# Side-chain substitutions in a minibinder against an LRAT domain-containing protein

The target was an LRAT domain-containing protein from an Oscillospiraceae bacterium, possibly one domain of a longer chain.

Target sequence: MEWVIKQPKKGDIIRTKVKFYHHYGIFVDEENIIQFGFRDNSGVDPETIEVLSTDIKTFCDGAPFETADLSVKEKLKRKSVKETVQSAQSALGQRGYNILHNNCEHFVNRCVFGEAQSSFLNNARDEIRAKLSKTKIDTK

Starting binder, 74 residues: NEEEIEEEMEELNRLSILVLNYLRQAEKYGPKDKKKVKKLRKKVEKKLKKLKKIKVGKELIEILIEMAKIVFGQ

This is the structural model for those sequences.
């Protein structure tokens, strides 16, 4: 899938960048972004993480968001919009967040495709490499 | 043995989430509030010390250590 700046539709995956990684959600409408995370952006306690809904402004926390542009293959494999939204809504209040096996990216992929995958470690490593390369250039 | 691995995975998860959240807050408060950033640094260092003793998830632990170096080395 590709990530684009466009108006999302119901059942789309959206993401926003959080320094070293992305945070993901299911777009139902501008008042209802279903995500596995903290209710407010200052949350720290892992015990408070749950599947919850916020508006898009809270989801973004001042950053831009991107919408997933699915490939032809992914469009054929995805669940219907109705099934995706129903999966996300039925998950509200669920807990058991795990950064390696059950994070926000796993959640949205489960809602859309019925299977869980995450690129978290690879993306974080790439961001670290990018920041270290910039630092080396700047200190030269 | 499986119970020990599960306990270590739970501790890894809890500590990793705390570190990521403290790092996010340290970035947000940056030069604006040096006292708060100093407190966040101490919290991160304490959690990283515990993470280094965990036997599972070494790649994640290494990533968290490097993130902390970038955030607090600025």
């Amino acid at each position: 899938m590709e990530w684009v700046i466009k108006q999302p539709k119901k059942g789309d995956i959206i993401r926003t960048k959080v320094k070293f990684y992305h945070h993901y959600g299911i777009f139902v409408d501008e008042e209802n972004i279903i995500q596995f995370g903290f209710r407010d952006n200052s949350g720290v306690d892992p015990e408070t993480i749950e599947v919850l809904s916020t508006d898009i402004k809270t989801f973004c926390d001042g950053a831009p968001f991107e919408t997933a542009d699915l490939s032809v293959k992914e469009k054929l494999k995805r669940k219907s919009v109705k099934e995706t939204v129903q999966s996300a809504q039925s998950a509200l209040g669920q807990r058991g967040y795990n950064i390696l096996h059950n994070n926000c990216e796993h959640f949205v992929n489960r809602c859309v495709f019925g299977e869980a995958q995450s690129s978290f470690l690879n993306n974080a490593r790439d961001e670290i490499r990018a920041k270290l390369s910039k630092t080396k250039i700047d200190t030269k | 043995n499986e119970e020990e691995i599960e306990e270590e995975m739970e501790e890894l998860n809890r500590l990793s989430i705390l570190v990521l959240n403290y790092l996010r807050q340290a970035e947000k408060y940056g030069p604006k509030d040096k006292k708060k950033v100093k407190k966040l640094r101490k919290k991160v260092e304490k959690k990283l010390k515990k993470l280094k003793k965990i036997k599972v998830g070494k790649e994640l632990i290494e990533i968290l250590i490097e993130m902390a170096k970038i955030v607090f080395g600025q």

The site included the target's Val18 to Tyr21, the stretch from Phe38 to Ile49, a loop from Tyr97 to Leu100, and a largely helical segment from Phe120 to Leu132. The binder met it with helices 1 and 3. All structures and binding effects described here were computed, not measured. Each variant was made from, and compared with, the best design so far, called the parent.

## 1. Leu18 to Tyr and Val71 to Thr

Incorporating Leu18 to Tyr and Val71 to Thr was predicted to boost affinity. In helix 1, Leu18 had packed against the target's Val44 and Pro46, and the broader tyrosine ring also reached Asp45. In helix 3, Thr71 only grazed the target's Phe20, where valine had packed, and the binder's Asn21 lost its hydrogen bond to the target's Val44 backbone. Wider coverage by the ring may have outweighed these losses, although neither substitution was tested alone. This variant became the parent.

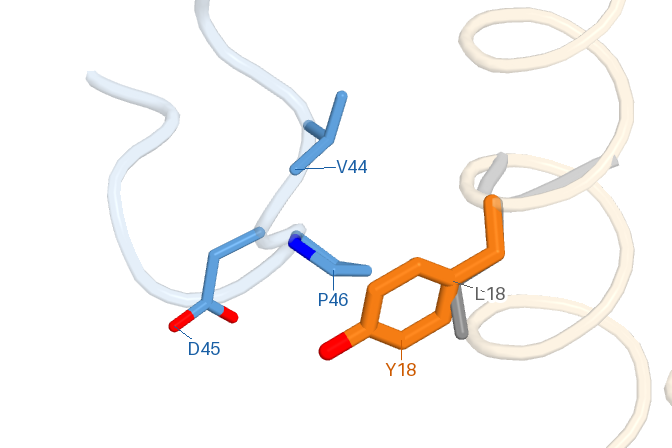
Leu18 to Tyr beside target Val44, Asp45 and Pro46, with the old side chain gray, the new one orange and target residues blue. These views use one predicted model apiece and draw its polar contacts as dashes; the description keeps to bonds found in a majority of the models.

## 2. Ile17 to Phe and Met67 to Gln

The form with Ile17 to Phe and Met67 to Gln performed far worse than the parent in the prediction, and could not be placed reliably on the target. Ile17 had nestled among the target's Pro46, Ile49 and Tyr97, while Met67 in helix 3 lay against Phe20 and Ile128. A rigid ring might have crowded the first site, and a polar amide might have suited the second poorly.

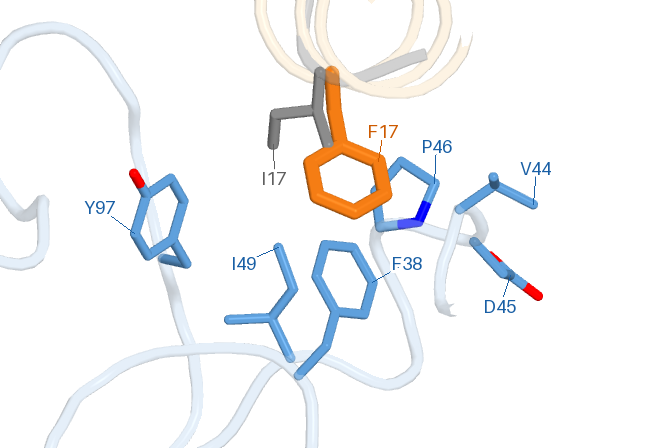
Ile17 to Phe, laid onto the earlier design's pose, near target Pro46, Ile49 and Tyr97.

## 3. Glu27 to Asp

Glu27 to Asp rendered the modelled binder stickier toward the target. In the parent, this helix 1 glutamate rested against the target's Lys19 without a salt bridge. Aspartate kept the contact and formed the bridge, perhaps because its shorter chain held the carboxylate in a better position. The substitution was carried forward.

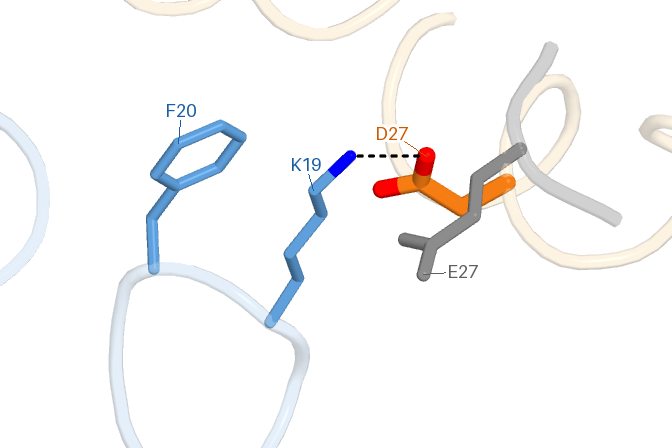
Glu27 to Asp beside target Lys19 and Phe20.

## 4. Ile17 to Arg and Glu66 to Leu

Relative to the parent, Ile17 to Arg with Glu66 to Leu was predicted to strongly disfavor complex formation, and no dependable binding arrangement emerged. Leucine seemed chemically reasonable where Glu66 had touched the target's Ile128. The likelier cause was arginine, which brought a long, charged chain to the nonpolar site formed by the target's Pro46, Ile49 and Tyr97.

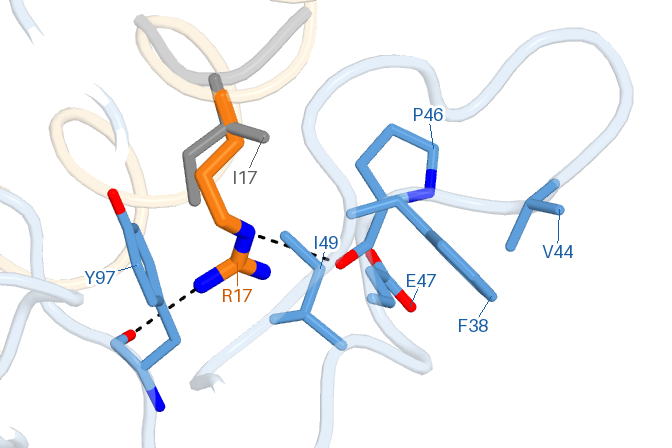
Ile17 to Arg near target Phe38, Pro46, Ile49 and Tyr97.

## 5. Arg14 to Val and Leu20 to Pro

The predicted complex bearing Arg14 to Val and Leu20 to Pro was much looser than the parent's. Both residues at position 14 made only marginal contact. Leu20, however, had packed against the target's Tyr21, Ile99 and Phe120, and proline retained only Tyr21. Proline lacks a backbone amide hydrogen and may have distorted helix 1. Contacts shifted elsewhere too: despite some gains, the binder's Tyr18, Asn21 and Met67 lost the target's Asp45, Val44 and Ile128, respectively.

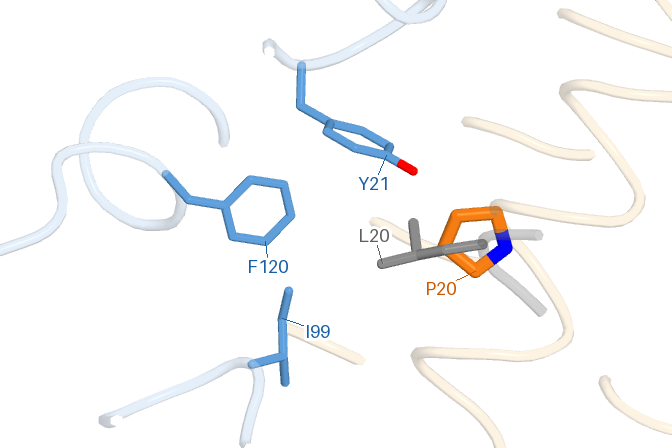
Leu20 to Pro beside target Tyr21, Ile99 and Phe120.

## 6. Glu66 to Met

Incorporating Glu66 to Met was not predicted to alter affinity appreciably. Both side chains lay against the target's Ile128, so this helix 3 position apparently needed no charge. Its tolerance of a nonpolar residue added to the suspicion against Arg17 in variant 4. The parent was retained.

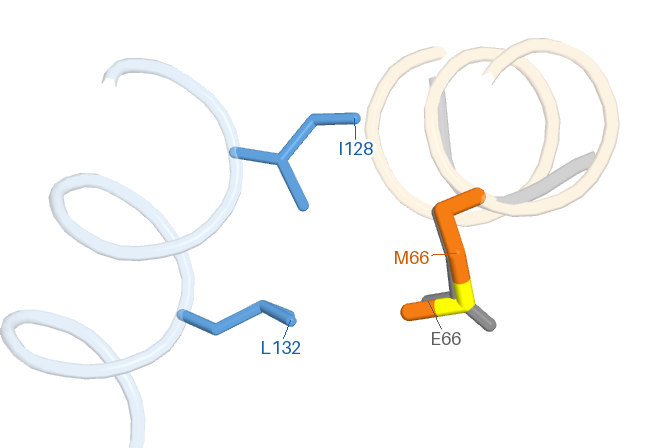
Glu66 to Met near target Ile128 and Leu132.

## 7. Tyr18 to Phe and Gln25 to Arg

Against the target, the form with Tyr18 to Phe and Gln25 to Arg was computed to perform far worse than the parent. Phenylalanine preserved the contacts with the target's Val44, Asp45 and Pro46. Gln25 in helix 1 had hydrogen-bonded to the target's Ser42 backbone, whereas arginine lay against Val44 instead. Loss of that bond was a plausible cause.

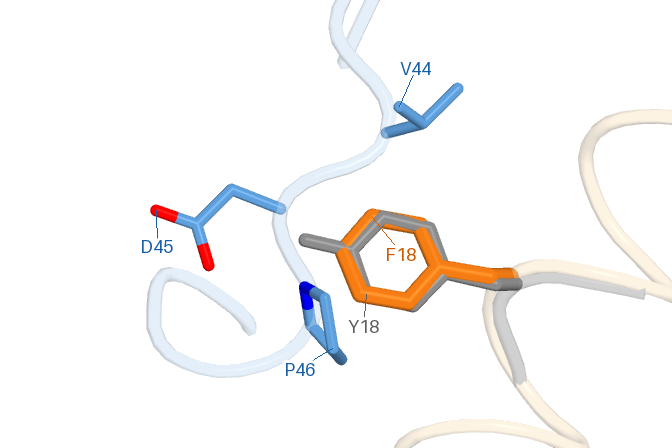
Tyr18 to Phe beside target Val44, Asp45 and Pro46.

## 8. Asn21 to Arg and Lys55 to Thr

Asn21 to Arg with Lys55 to Thr made the binder stickier in the prediction. Like asparagine, Arg21 packed against the target's Phe38 and Val44, but it added hydrogen bonds to the backbone of Asn41 and Gly43. Arginine's reach and its hydrogen-bond donors suit exposed loop carbonyls. The binder's Ile17 also gained contact with the target's Phe38. Loop position 55 had no lasting target contact in either form, making Arg21 the likelier contributor, though it was not isolated. Both substitutions entered the parent.

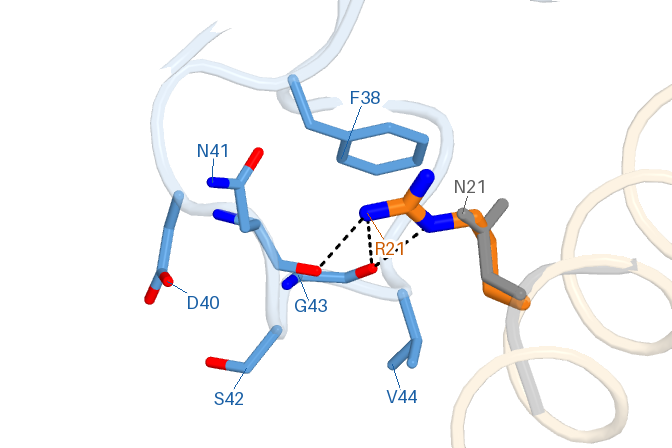
Asn21 to Arg beside target Phe38, Asn41, Gly43 and Val44.

## 9. Leu15 to His and Ile63 to Leu

Leu15 to His with Ile63 to Leu seemed to leave modelled complex formation unaffected. Neither residue at position 15 engaged the target consistently. In helix 3, Leu63 kept isoleucine's packing against the target's Leu121 and Ile128 and added Arg125, without evident benefit.

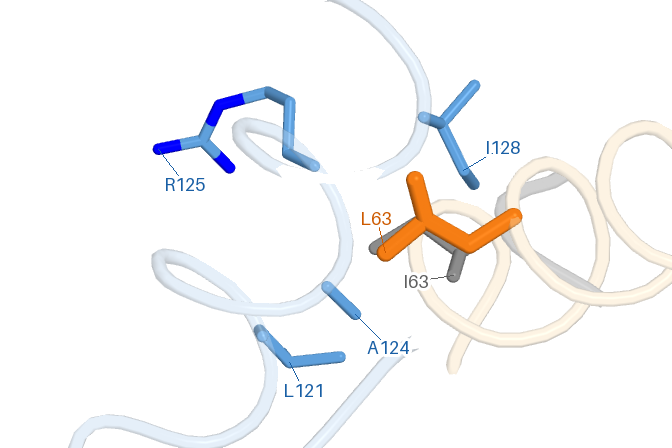
Ile63 to Leu among target Leu121, Ala124, Arg125 and Ile128.

## 10. Arg24 to His

The complex bearing Arg24 to His was predicted to differ little from the parent's. Histidine preserved the packing of this helix 1 position against the target's Val18 but gave up arginine's salt bridge with Asp61. The bridge apparently contributed little, as is common for ion pairs that compete with water.

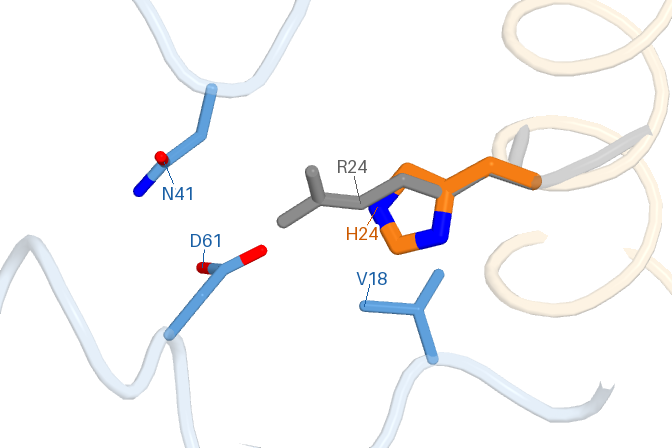
Arg24 to His near target Val18, Asn41 and Asp61.

## 11. Gln25 to Asn and Leu60 to Ile

Incorporating Gln25 to Asn and Leu60 to Ile was predicted to reduce affinity sharply. Asn25 kept the hydrogen bond to the target's Ser42 backbone and also packed against that residue. In helix 3, Leu60 had contacted the target's Ile99, Leu100 and Leu121, but isoleucine exchanged both leucines for Phe120. The binder's Ile70 also lost the target's Leu132. Branching nearer the backbone at position 60 may have unsettled helix 3, although Asn25 could not be excluded.

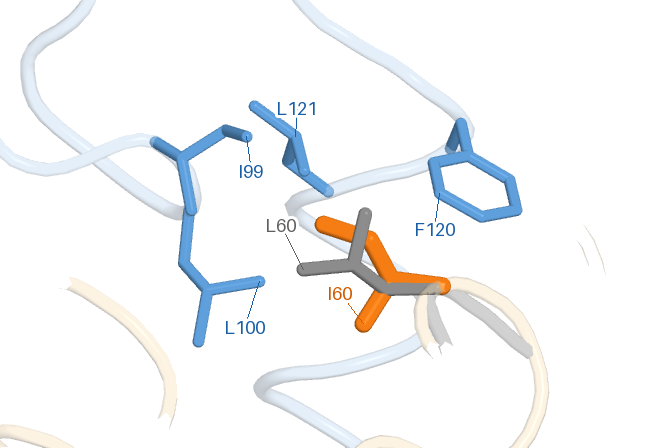
Leu60 to Ile, with the old binder laid onto the new pose, near target Ile99, Leu100, Phe120 and Leu121.

## 12. Arg24 to His and Lys32 to Arg

The form with Arg24 to His and Lys32 to Arg performed on a par with the parent in the prediction. His24 again touched the target's Val18 without bridging to Asp61. The loop substitution at position 32 conserved the charge and, like lysine, made no persistent target contact.

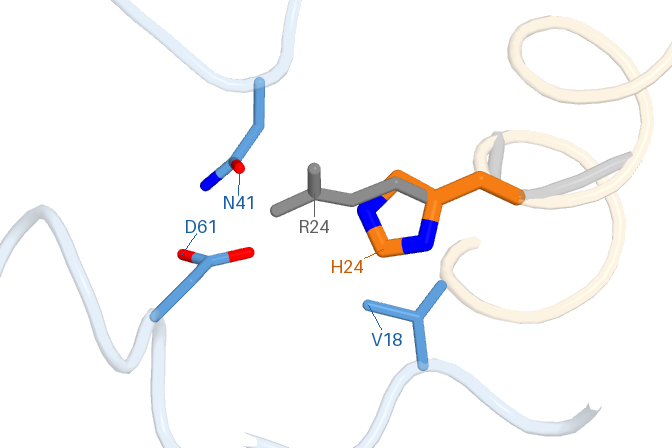
Arg24 to His, with the old binder laid onto the new pose, near target Val18, Asn41 and Asp61.

## 13. Glu7 to Arg and Ile63 to Leu

Glu7 to Arg with Ile63 to Leu left the modelled binder about as sticky as the parent. The charge reversal early in helix 1 lay outside the interface. Leu63 again added the target's Arg125, while the binder's Leu60 lost the target's Ile99 at no apparent net cost.

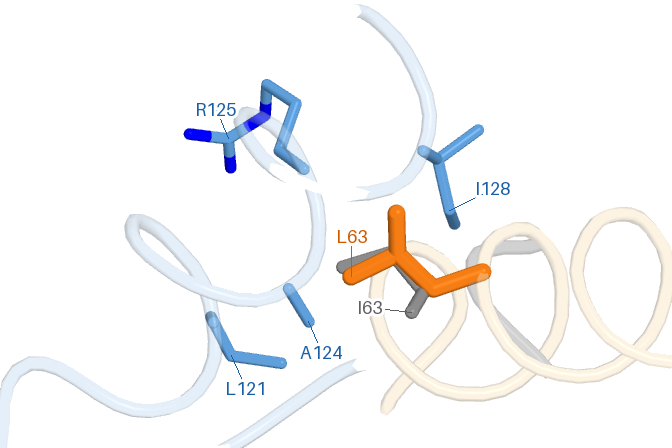
Ile63 to Leu beside target Leu121, Arg125 and Ile128.

## 14. Arg24 to His and Ile63 to Leu

Relative to the parent, Arg24 to His with Ile63 to Leu was predicted to leave complex formation essentially unaffected. The bridge to the target's Asp61 disappeared, while Leu63 touched Ala124 and Arg125 as well as Leu121 and Ile128. Touching more residues did not by itself improve the design.

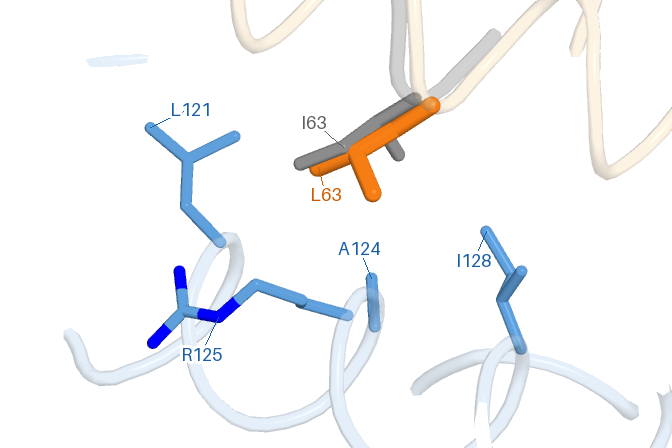
Ile63 to Leu among target Leu121, Ala124, Arg125 and Ile128.

## 15. Ser16 to Trp

The complex bearing Ser16 to Trp was computed to be far looser than the parent's, with no trustworthy placement of the binder. Ser16 in helix 1 had sat against the target's Ile99. A position filled by so small a side chain probably had no room for an indole ring.

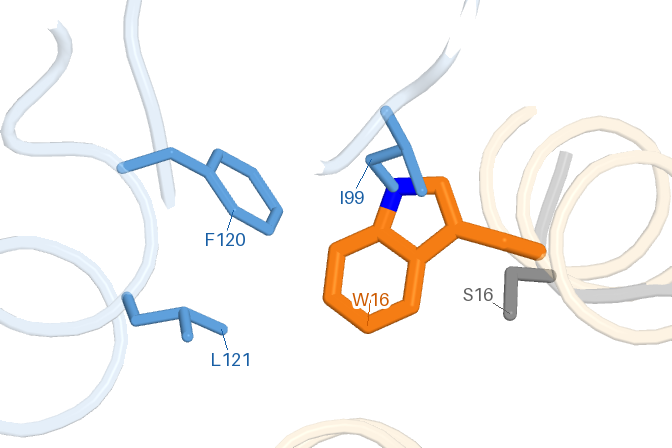
Ser16 to Trp, laid onto the earlier design's pose, near target Ile99, Phe120 and Leu121.

## 16. Lys32 to Arg and Ile54 to Leu

Incorporating Lys32 to Arg and Ile54 to Leu made little difference to predicted affinity. Both were conservative changes in binder loops, and neither position held a contact with the target before or after.

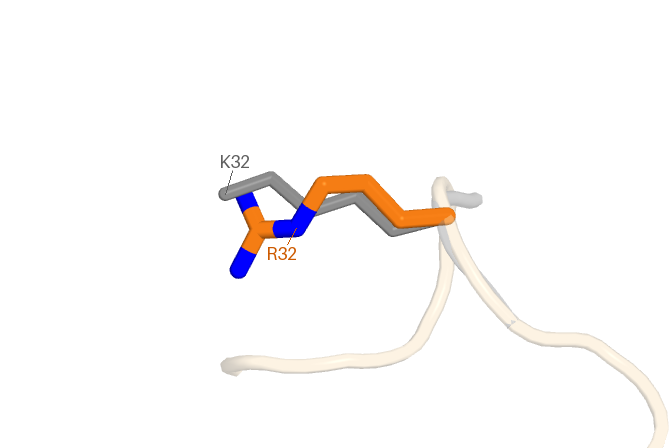
Lys32 to Arg, with no target residue close enough to be drawn.

## 17. Ile70 to Asp

Against the target, the Ile70 to Asp form was predicted to perform about as well as the parent. Near the end of helix 3, isoleucine had packed against the target's Phe20, Ile128, Lys131 and Leu132. Aspartate kept only Phe20 but formed a salt bridge with Lys19, which may have compensated for the lost packing. The parent was retained.

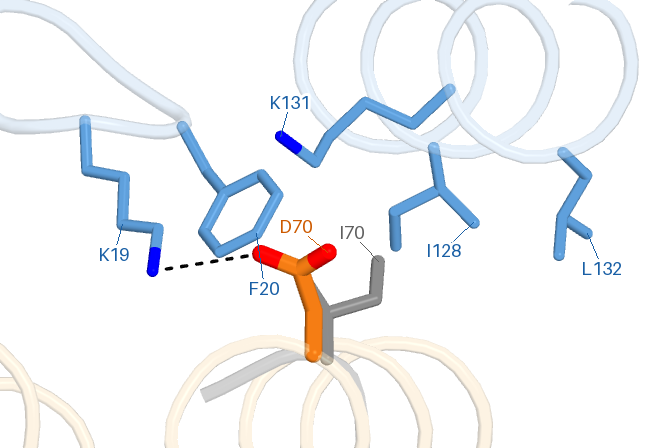
Ile70 to Asp near target Lys19, Phe20, Ile128, Lys131 and Leu132.

## 18. Met9 to Asn and Thr71 to Tyr

Met9 to Asn with Thr71 to Tyr rendered the modelled binder no more or less sticky. Asn9 in helix 1 lost methionine's faint contact with the target's Leu100, while Tyr71 packed against Lys19 and Phe20, which threonine had only brushed. Contact with the target's Ile99 passed from the binder's Ser16 to Ile17. These shifts may have been minor or may have cancelled.

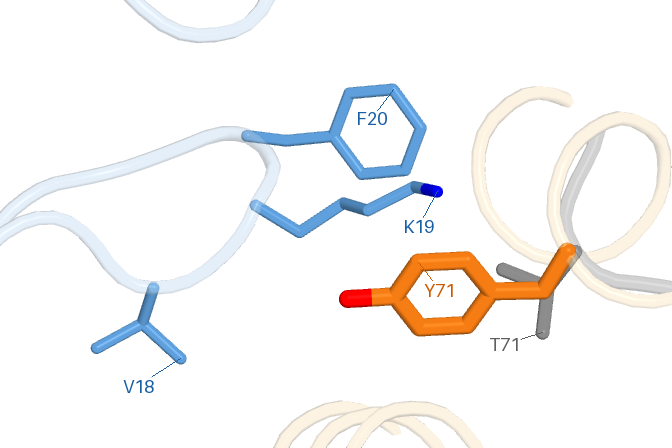
Thr71 to Tyr beside target Val18, Lys19 and Phe20.

## 19. Tyr18 to Phe and Glu66 to Asp

Tyr18 to Phe with Glu66 to Asp seemed to leave predicted complex formation unchanged. Phe18 still covered the target's Val44, Asp45 and Pro46, and Asp66 still touched Ile128. The tyrosine hydroxyl thus appeared dispensable, pointing to Arg25 as the main liability in variant 7.

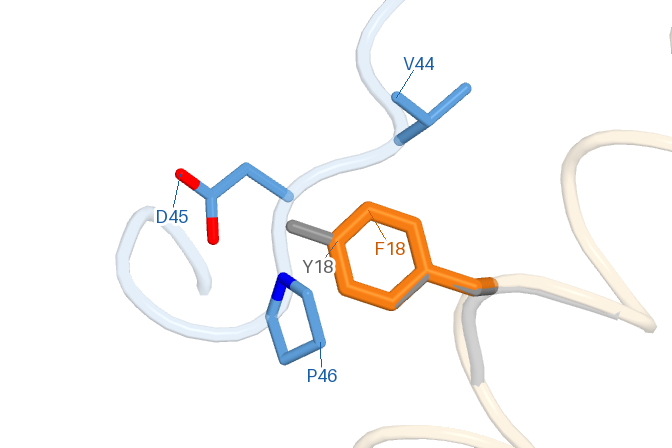
Tyr18 to Phe against target Val44, Asp45 and Pro46.

## The resulting design

The best design was variant 8, which carried Leu18 to Tyr, Asn21 to Arg, Glu27 to Asp, Lys55 to Thr and Val71 to Thr. It was predicted to bind far better than the starting design, and its interface was modelled with confidence.

Final sequence: NEEEIEEEMEELNRLSIYVLRYLRQADKYGPKDKKKVKKLRKKVEKKLKKLKKITVGKELIEILIEMAKITFGQ

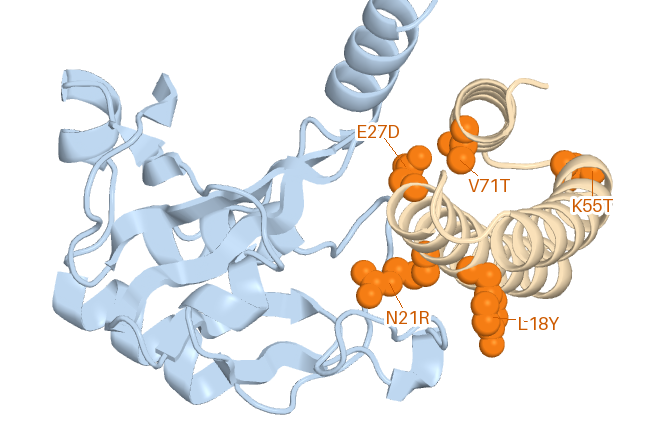
The final complex, with the target pale blue, the binder pale orange and side chains that differ from the start shown as orange spheres.

## What the predictions favored

On binder helix 1, the predictions favored a small residue at 16 and aliphatic residues at 17 and 20, facing the target's Ile99, its Pro46 and Tyr97 surface, and its Tyr21. An aromatic ring at binder position 18 suited the target's Val44 to Pro46. Polar side chains served best where they met specific partners: Arg21 and Gln25 with the target's backbone from Asn41 to Gly43, and Asp27 with its Lys19. The binder's Asn13 bonded to the backbone of the target's Tyr97 and Ile99, but was never varied.

On helix 3, the favored arrangement kept Leu60, isoleucine or leucine at 63, and Met67 against the target's nonpolar Leu100, Leu121, Ile128 and Phe20. Binder positions 24, 66, 70 and 71 tolerated the different chemistries tried, with no gain from His24, Met66, Asp70 or Tyr71.

The clearest change to avoid was tryptophan at binder position 16. Phenylalanine or arginine at 17, proline at 20, arginine at 25 and isoleucine at 60 were also suspect, though each was seen only alongside another substitution.